# Mutating a minibinder against a KTSC domain-containing protein

The target is a KTSC domain-containing protein: MKREKVESSVIAAVGYDADLKVLELKFTSGACYRYTQVDELLHARLMTAPSLGRFFDREIRDLKPSEQIG

The starting minibinder is: GNEDLSPLDPGEYVLILVSAGEVHLFERKGGEVEHENEGIRVDFRKLLRFLRRRGIPFRALRLIDGNPEVAFRVPKSKLKAVMREVRKFRIPQ

Computed backbone of the complex, before any changes:
């Protein structure tokens, strides 16, 4: 999955697959995580949030299934 | 066949998210989503009035520390016409 760089102190890059509803996040720490059950609206809201890190913490991190992949 | 007549083909929509008045388009290209910031801000109340009058379904959200948001979908074939109307609500700044 291709990831695109973003402006955030916490998140370095974001990838999204709309067919699978999978969000991939590379953090500035270097860790990479996959989140599932992320629909198109949730992805769009993340990408337009004033703070991607705060939005992730509130709406994704503990609410969606996850797996560390790197 | 039935696959040929799907009313909600994934490639047929653009998701429009208006956050703090800023207009963003998310267009699905297969499994990928392309994001475009239109570079305009629009009056929220005029936008909502337009969506209600046209019967365009939308979701309006307000996060605790976040911006007010409105999300709706437009068929690709109608995107140009809808955006022409939405741009009429541009805040002159």
């Amino acid at each position: 999955m291709k990831r695109e760089k973003v402006e955030s102190s916490v998140i370095a890059a974001v990838g999204y697959d709309a067919d699978l509803k999978v969000l991939e996040l590379k953090f500035t720490s270097g860790a990479c995580y996959r989140y599932t059950q992320v629909d198109e609206l949730l992805h769009a809201r993340l990408m337009t949030a004033p703070s991607l890190g705060r939005f992730f913490d509130r709406e994704i991190r503990d609410l969606k299934p996850s797996e560390q992949i790197g | 066949g039935n696959e040929d007549l799907s009313p909600l083909d994934p490639g047929e929509y653009v998701l429009i998210l208006v956050s703090a008045g800023e207009v963003h388009l998310f267009e699905r290209k297969g499994g990928e989503v392309e994001h475009e910031n239109e570079g305009i801000r629009v009056d929220f109340r005029k936008l909502l009035r337009f969506l209600r009058r046209r019967g365009i379904p939308f979701r309006a959200l307000r996060l605790i520390d976040g911006n007010p948001e409105v999300a709706f979908r437009v068929p690709k074939s109608k995107l140009k016409a809808v955006m022409r109307e939405v741009r009429k609500f541009r805040i002159p700044q």

All structures and binding effects described here are computed predictions, not experimental measurements.

## G31→S

The binder's loop residue G31 makes a backbone-to-backbone hydrogen bond with the target's A18. What happens when it becomes serine?

The candidate is predicted to bind better than the starting design. S31 keeps the hydrogen bond and also rests against target D19, so the gain may come from that added contact or from a less flexible loop. This candidate becomes the template, the best design so far, on which further mutations are made and judged.

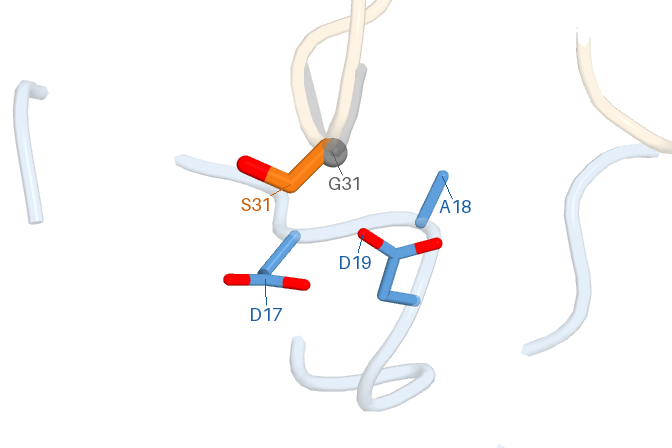
G31→S near target D17, A18 and D19, with the old residue in gray, the new side chain in orange and target residues in blue. Only one of the repeated predictions is pictured each time, with dashes for its possible hydrogen bonds; only those that persist from model to model count as bonds in the text.

## L63→D

In the binder's fourth strand, L63 only grazes target P50. How does aspartate fare in its place?

It comes out ahead in the prediction and joins the template. D63 sits against P50, and its binder neighbors engage too: R62 gains a backbone hydrogen bond to target R45, and I64 meets target P50 and S51. The benefit probably lies in this whole stretch settling closer to the target, since the new charge forms no salt bridge with it.

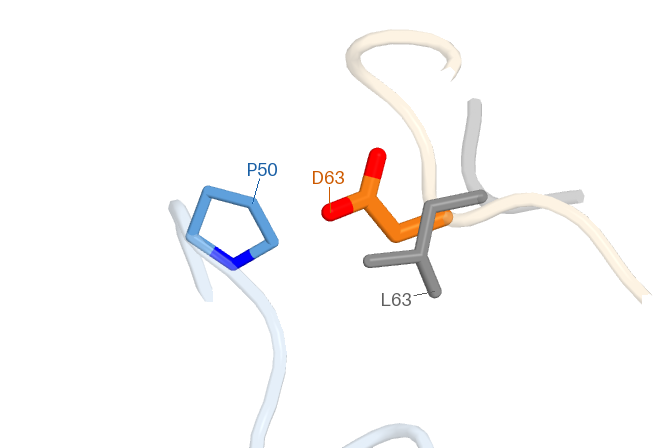
L63→D beside target P50.

## S31→Y

Binder S31 hydrogen-bonds to the backbone of target A18 and touches D19. What does a much larger tyrosine do here?

Predicted binding is about the same, so the template keeps serine. Y31 preserves both contacts and reaches target D17, while binder R59 loses contact with target L41. The gain and loss may offset each other, or neither may matter much.

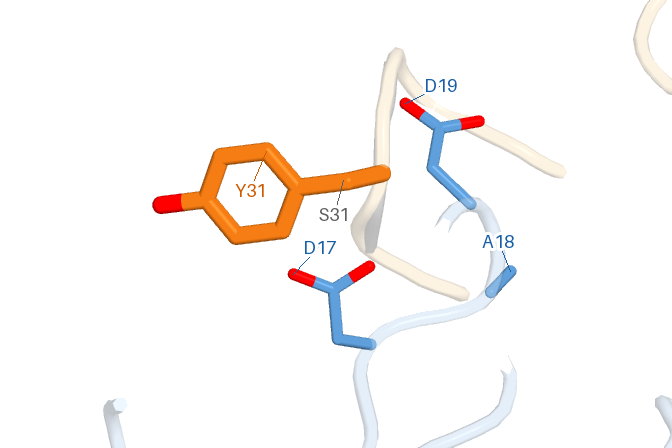
S31→Y with target D17, A18 and D19.

## S31→P

Proline restricts the backbone and has no amide hydrogen to donate. How does it compare with binder S31, which contacts target A18 and D19?

The calculation rates the two about equally, and the template stands. P31 retains the D19 contact and the backbone bond to A18, which suggests that the binder supplies the carbonyl oxygen of that bond. The serine hydroxyl appears dispensable.

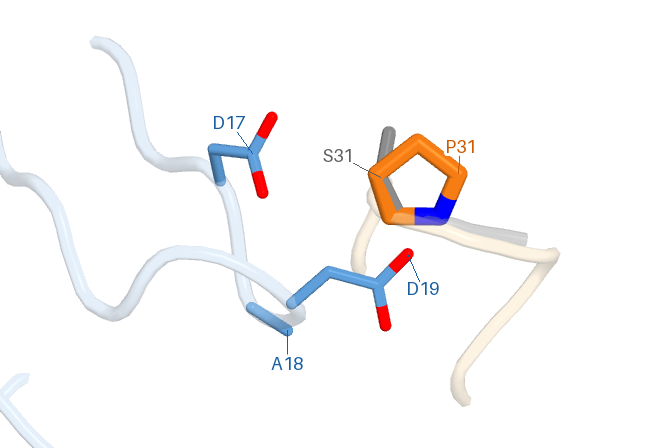
S31→P with target D17, A18 and D19.

## A71→G

A71, in the binder's fifth strand, lies just within reach of target L41. What follows from removing its methyl group?

The prediction hardly moves, and A71 stays in the template. Glycine has the same marginal contact with L41, so the methyl group seems to add little to the interface.

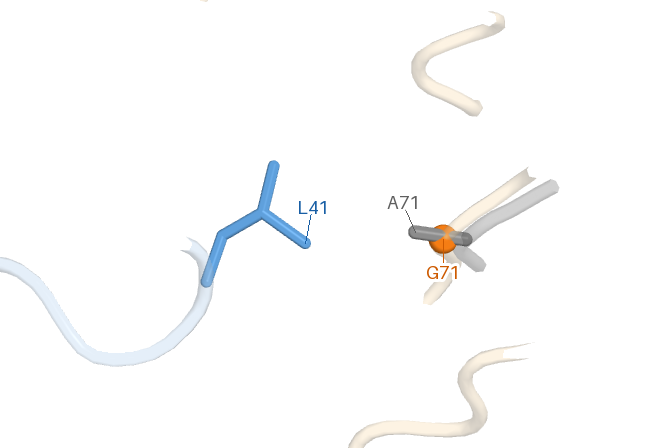
A71→G near target L41.

## F26→L/S31→I/E32→Y

The binder's F26, in the second strand, lies against target A44, M47 and T48. Its S31 contacts target A18 and D19, and its E32, in the third strand, brushes target K2. What is the effect of changing all three?

This candidate is predicted to bind far worse, and the template is retained. L26 touches only A44. I31 keeps the loop contacts and adds target D17, and Y32 leans on K2. Elsewhere, binder L15 and R28 stop packing against target E40, and binder D63 leaves target P50.

A plausible cause is that leucine covers less of the target helix than the broad phenyl ring does, though no single mutation is isolated here.

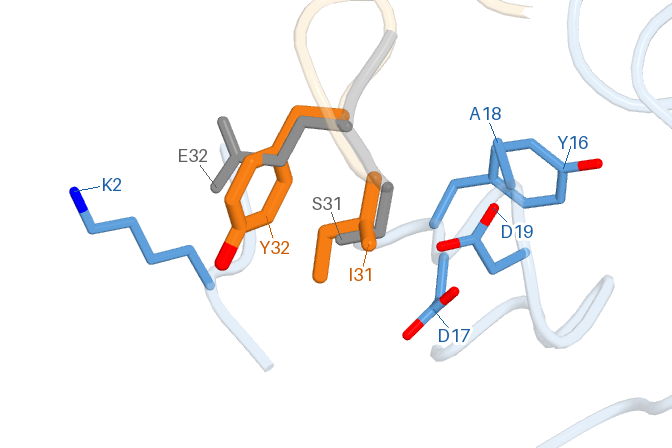
S31→I and E32→Y with target K2, Y16, D17, A18 and D19.

## G11→K/Y13→S/E36→N

The binder's G11 is in a loop, Y13 in the first strand and E36 in the third, and none has a lasting contact with the target. How does the calculation respond to lysine, serine and asparagine at these positions?

It favors the candidate, and all three mutations enter the template. K11 forms a salt bridge with target D19, while S13 and N36 remain unengaged. Binder R73 also gains a salt bridge with target E40. Adding a positive charge and removing a negative one may suit this acidic part of the target, but the credit belongs to the mutations as a group.

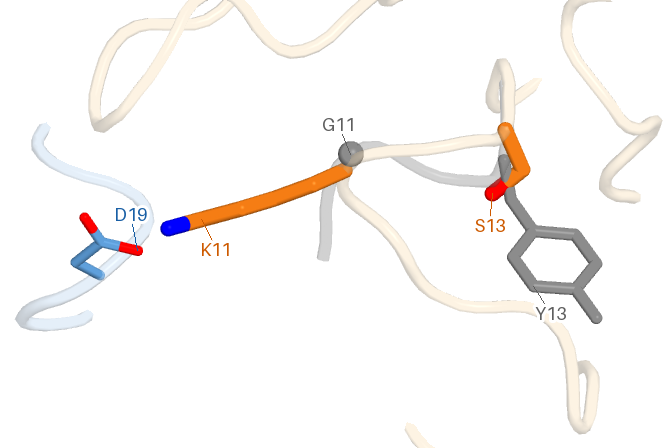
G11→K and Y13→S, shown with target D19.

## R73→L

From the binder's fifth strand, R73 now pairs with target E40. What happens when uncharged leucine takes its place?

Predicted binding holds about level, and the template keeps R73. L73 has no stable target contact, and binder L15 also loses touch with E40. This salt bridge is therefore unlikely to explain the previous gain, perhaps because binder R28 already offers E40 a positive partner.

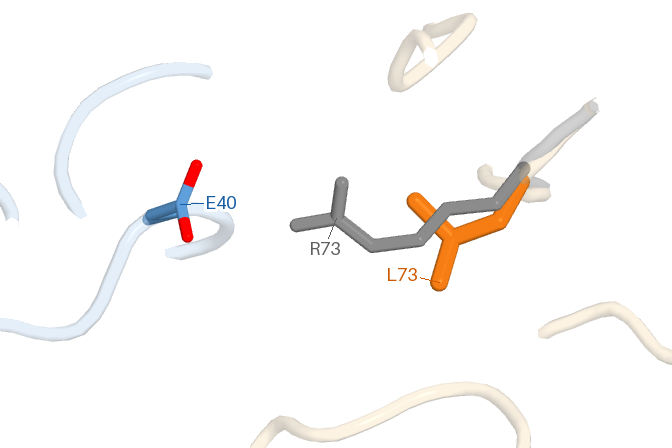
R73→L near target E40.

## L17→V/H35→M/E69→L

Binder L17, in the first strand, rests on target A44, R45 and T48. Binder H35, in the third, skims target M47 and T48, and binder E69, in the fifth, forms a salt bridge with target R45. How do valine, methionine and leucine compare?

The candidate comes out neither ahead nor behind in the prediction and is not carried forward. V17 and L69 make only faint contacts, the salt bridge is gone, and binder R62 loses its hydrogen bond to R45. M35, however, settles against M47. That nonpolar contact may compensate for the losses, although the separate effects are unknown.

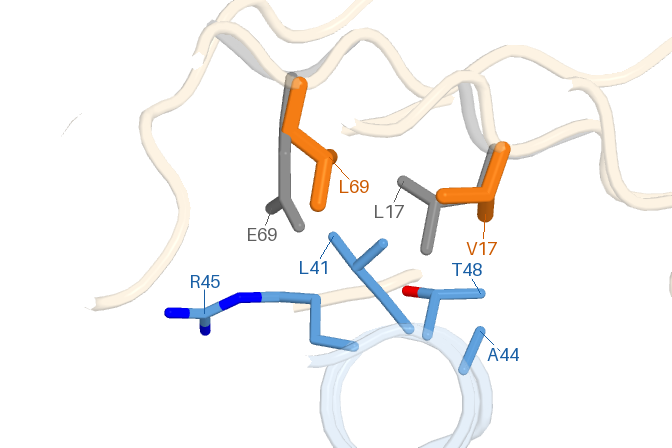
L17→V and E69→L with target L41, A44, R45 and T48.

## E3→D

The binder's loop residue E3 forms a salt bridge with target K21 but also lies near the like charge of target D39. What does shortening it to aspartate do?

The calculation shows no clear preference, so E3 remains. D3 has no persistent contact with the target. An attraction and a repulsion disappear together, and they may roughly cancel.

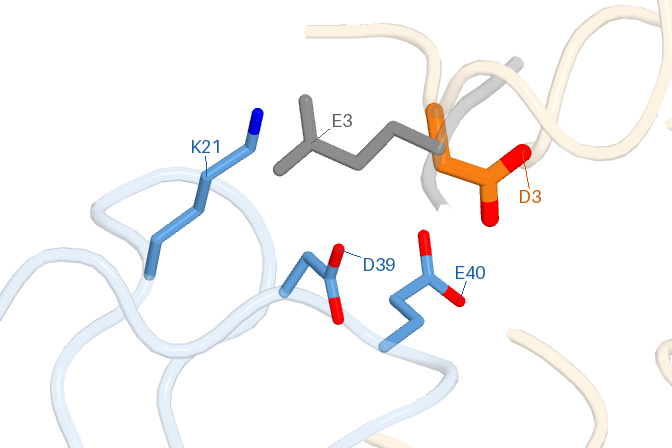
E3→D with target K21, D39 and E40.

## I64→L

I64, in a binder loop, nestles among target P50, S51, R54, F55 and R58 and makes a backbone hydrogen bond to R58. How does its isomer leucine fare?

It is predicted to bind about as well, and the template keeps isoleucine. L64 gives up the S51 contact and the hydrogen bond but still meets P50, R54, F55 and R58. Nonpolar bulk seems to count for more here than the exact branching.

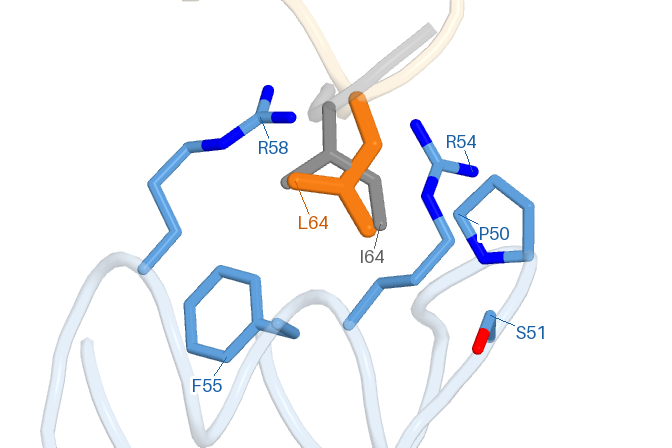
I64→L among target P50, S51, R54, F55 and R58.

## F26→Q/D63→A/R73→P

On the binder's strands, F26 covers target A44, M47 and T48, D63 touches target P50, and R73 pairs with target E40. What results from substituting glutamine, alanine and proline?

Together they are predicted to weaken binding, and none is kept. Q26 still touches A44 and hydrogen-bonds to target H43 and the backbone of E40, but it loses M47 and T48. A63 and P73 make no steady contacts. Binder L15 shifts from target E40 to L41, and binder H35 moves against A44 and M47, while binder V33 and I64 lose target H43 and S51, respectively.

The new hydrogen bonds may be a poor exchange for a buried aromatic ring. The loss of D63, or a proline that disturbs a strand, could also be responsible.

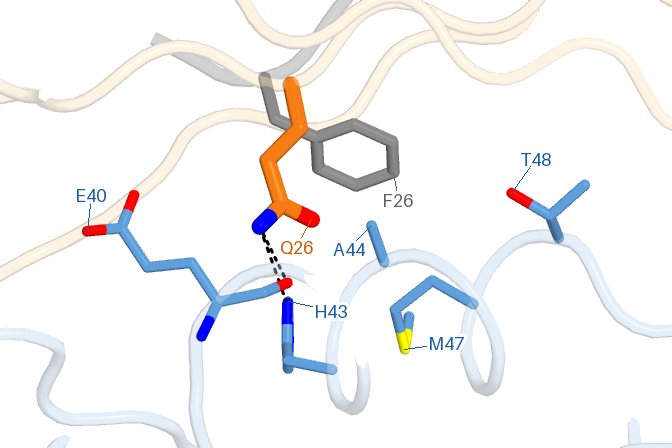
F26→Q with target E40, H43, A44, M47 and T48.

## A71→G

Binder A71 still makes only glancing contact with target L41. What does glycine do now that the template carries K11, S13 and N36?

Again predicted binding is essentially unchanged, and alanine stays. G71 remains at the fringe of L41, and binder E69 adds close packing against target R45 without evident benefit. Position 71 appears peripheral in both backgrounds.

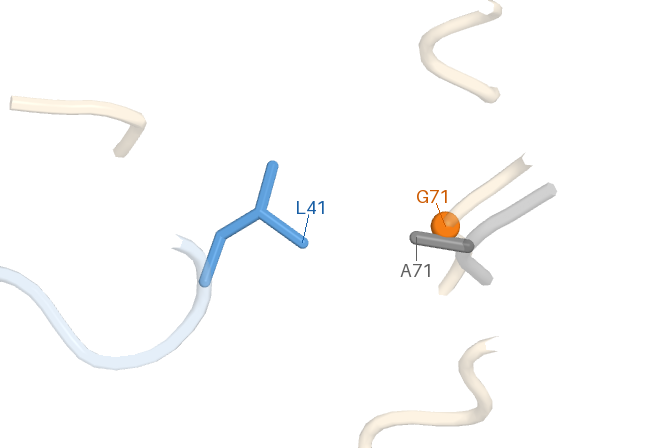
A71→G beside target L41.

## E3→S

Binder E3 is drawn to target K21 and repelled by target D39. How does a small, neutral serine compare?

The two come out about even in the prediction, leaving the template as it is. Like aspartate, serine makes no lasting target contact, which supports the idea that E3 contributes little on balance.

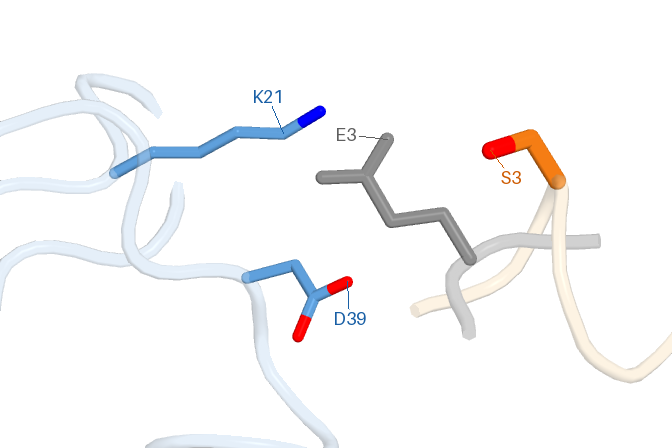
E3→S with target K21 and D39.

## E3→R

Arginine reverses the charge that binder E3 presents to target K21 and D39. What does the reversal do?

It is predicted neither to boost nor to diminish binding, and E3 is kept. R3 does not pair with D39 or settle on any other target residue. With acidic, neutral and basic side chains faring alike, this position probably has little hold on the target.

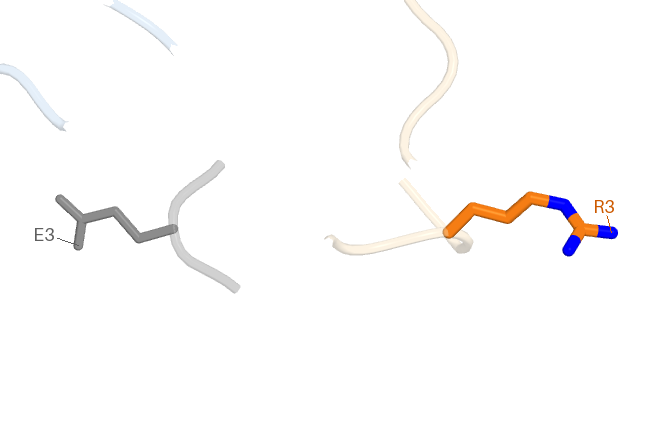
E3→R, with the old binder overlaid on the new pose and no target residue near enough to draw.

## S19→Q/F26→I/S31→K

S19, in the binder's first strand, lightly touches target T48. Binder F26 spans target A44, M47 and T48, and binder S31 meets target A18 and D19. How do glutamine, isoleucine and lysine fare together?

The candidate is disfavored by the calculation and set aside. Q19 only grazes T48 and target P50, while K31 keeps the loop contacts and adds target D17. I26 reaches just A44. Binder H35 moves against A44 and M47, and binder V33 loses target H43.

Every candidate that replaces F26 loses that position's contacts with M47 and T48 and falls behind. This points to the ring, although each also carries other mutations.

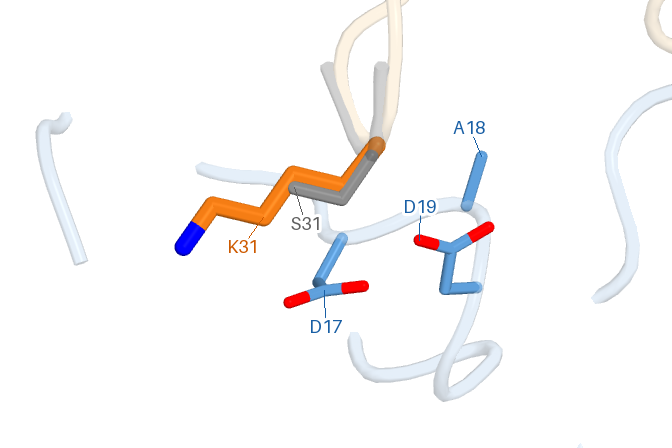
S31→K with target D17, A18 and D19.

## S31→P

Binder S31 still contacts target A18 and D19, and D19 now also pairs with binder K11. What does proline do in this setting?

The calculation again finds little difference, and serine stays. P31 maintains the backbone bond and the D19 contact. Serine, tyrosine and proline all supply both, which may be why they fare alike.

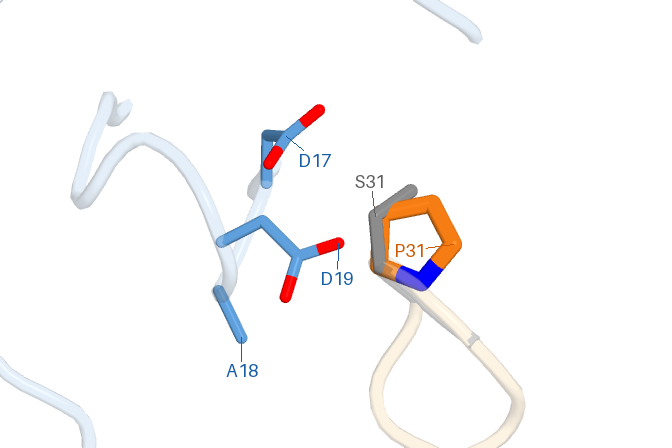
S31→P beside target D17, A18 and D19.

## The resulting design

The best design overall carries G11→K/Y13→S/G31→S/E36→N/L63→D. It is predicted to bind far better than the starting design, and its interface is modeled with confidence.

Its sequence is: GNEDLSPLDPKESVLILVSAGEVHLFERKGSEVEHNNEGIRVDFRKLLRFLRRRGIPFRALRDIDGNPEVAFRVPKSKLKAVMREVRKFRIPQ

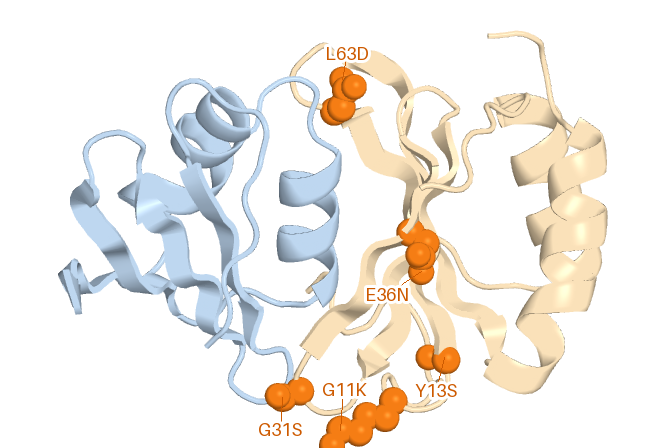
The whole complex, with the target in pale blue, the binder in pale orange and the side chains that differ from the start as orange spheres.

## What this target wants from a binder

The predictions favor a sheet that lays largely nonpolar side chains across the target helix running through E40 to T48. Binder L15, L17, H24, F26, V33 and L61 form this surface. An aromatic ring at position 26 looks the most valuable, though it is never changed alone.

At the target loop containing A18 and D19, they favor a residue at binder position 31 that keeps the backbone hydrogen bond and touches D19, as serine, proline and tyrosine do. Positive side chains appear to suit this region, with binder K11 pairing with D19 and binder R28 with both D19 and E40.

Near target P50, they favor aspartate over leucine at binder position 63, followed by isoleucine or leucine at 64 to cover target P50, R54, F55 and R58. Binder D65 adds a salt bridge with R54.

Binder positions 3, 71 and 73 tolerate the single mutations tried, so a modeled salt bridge does not always improve predicted binding. The calculations argue against glycine at 31 and leucine at 63. Less directly, they discourage trading F26 for a smaller aliphatic or polar residue, even when new contacts appear elsewhere.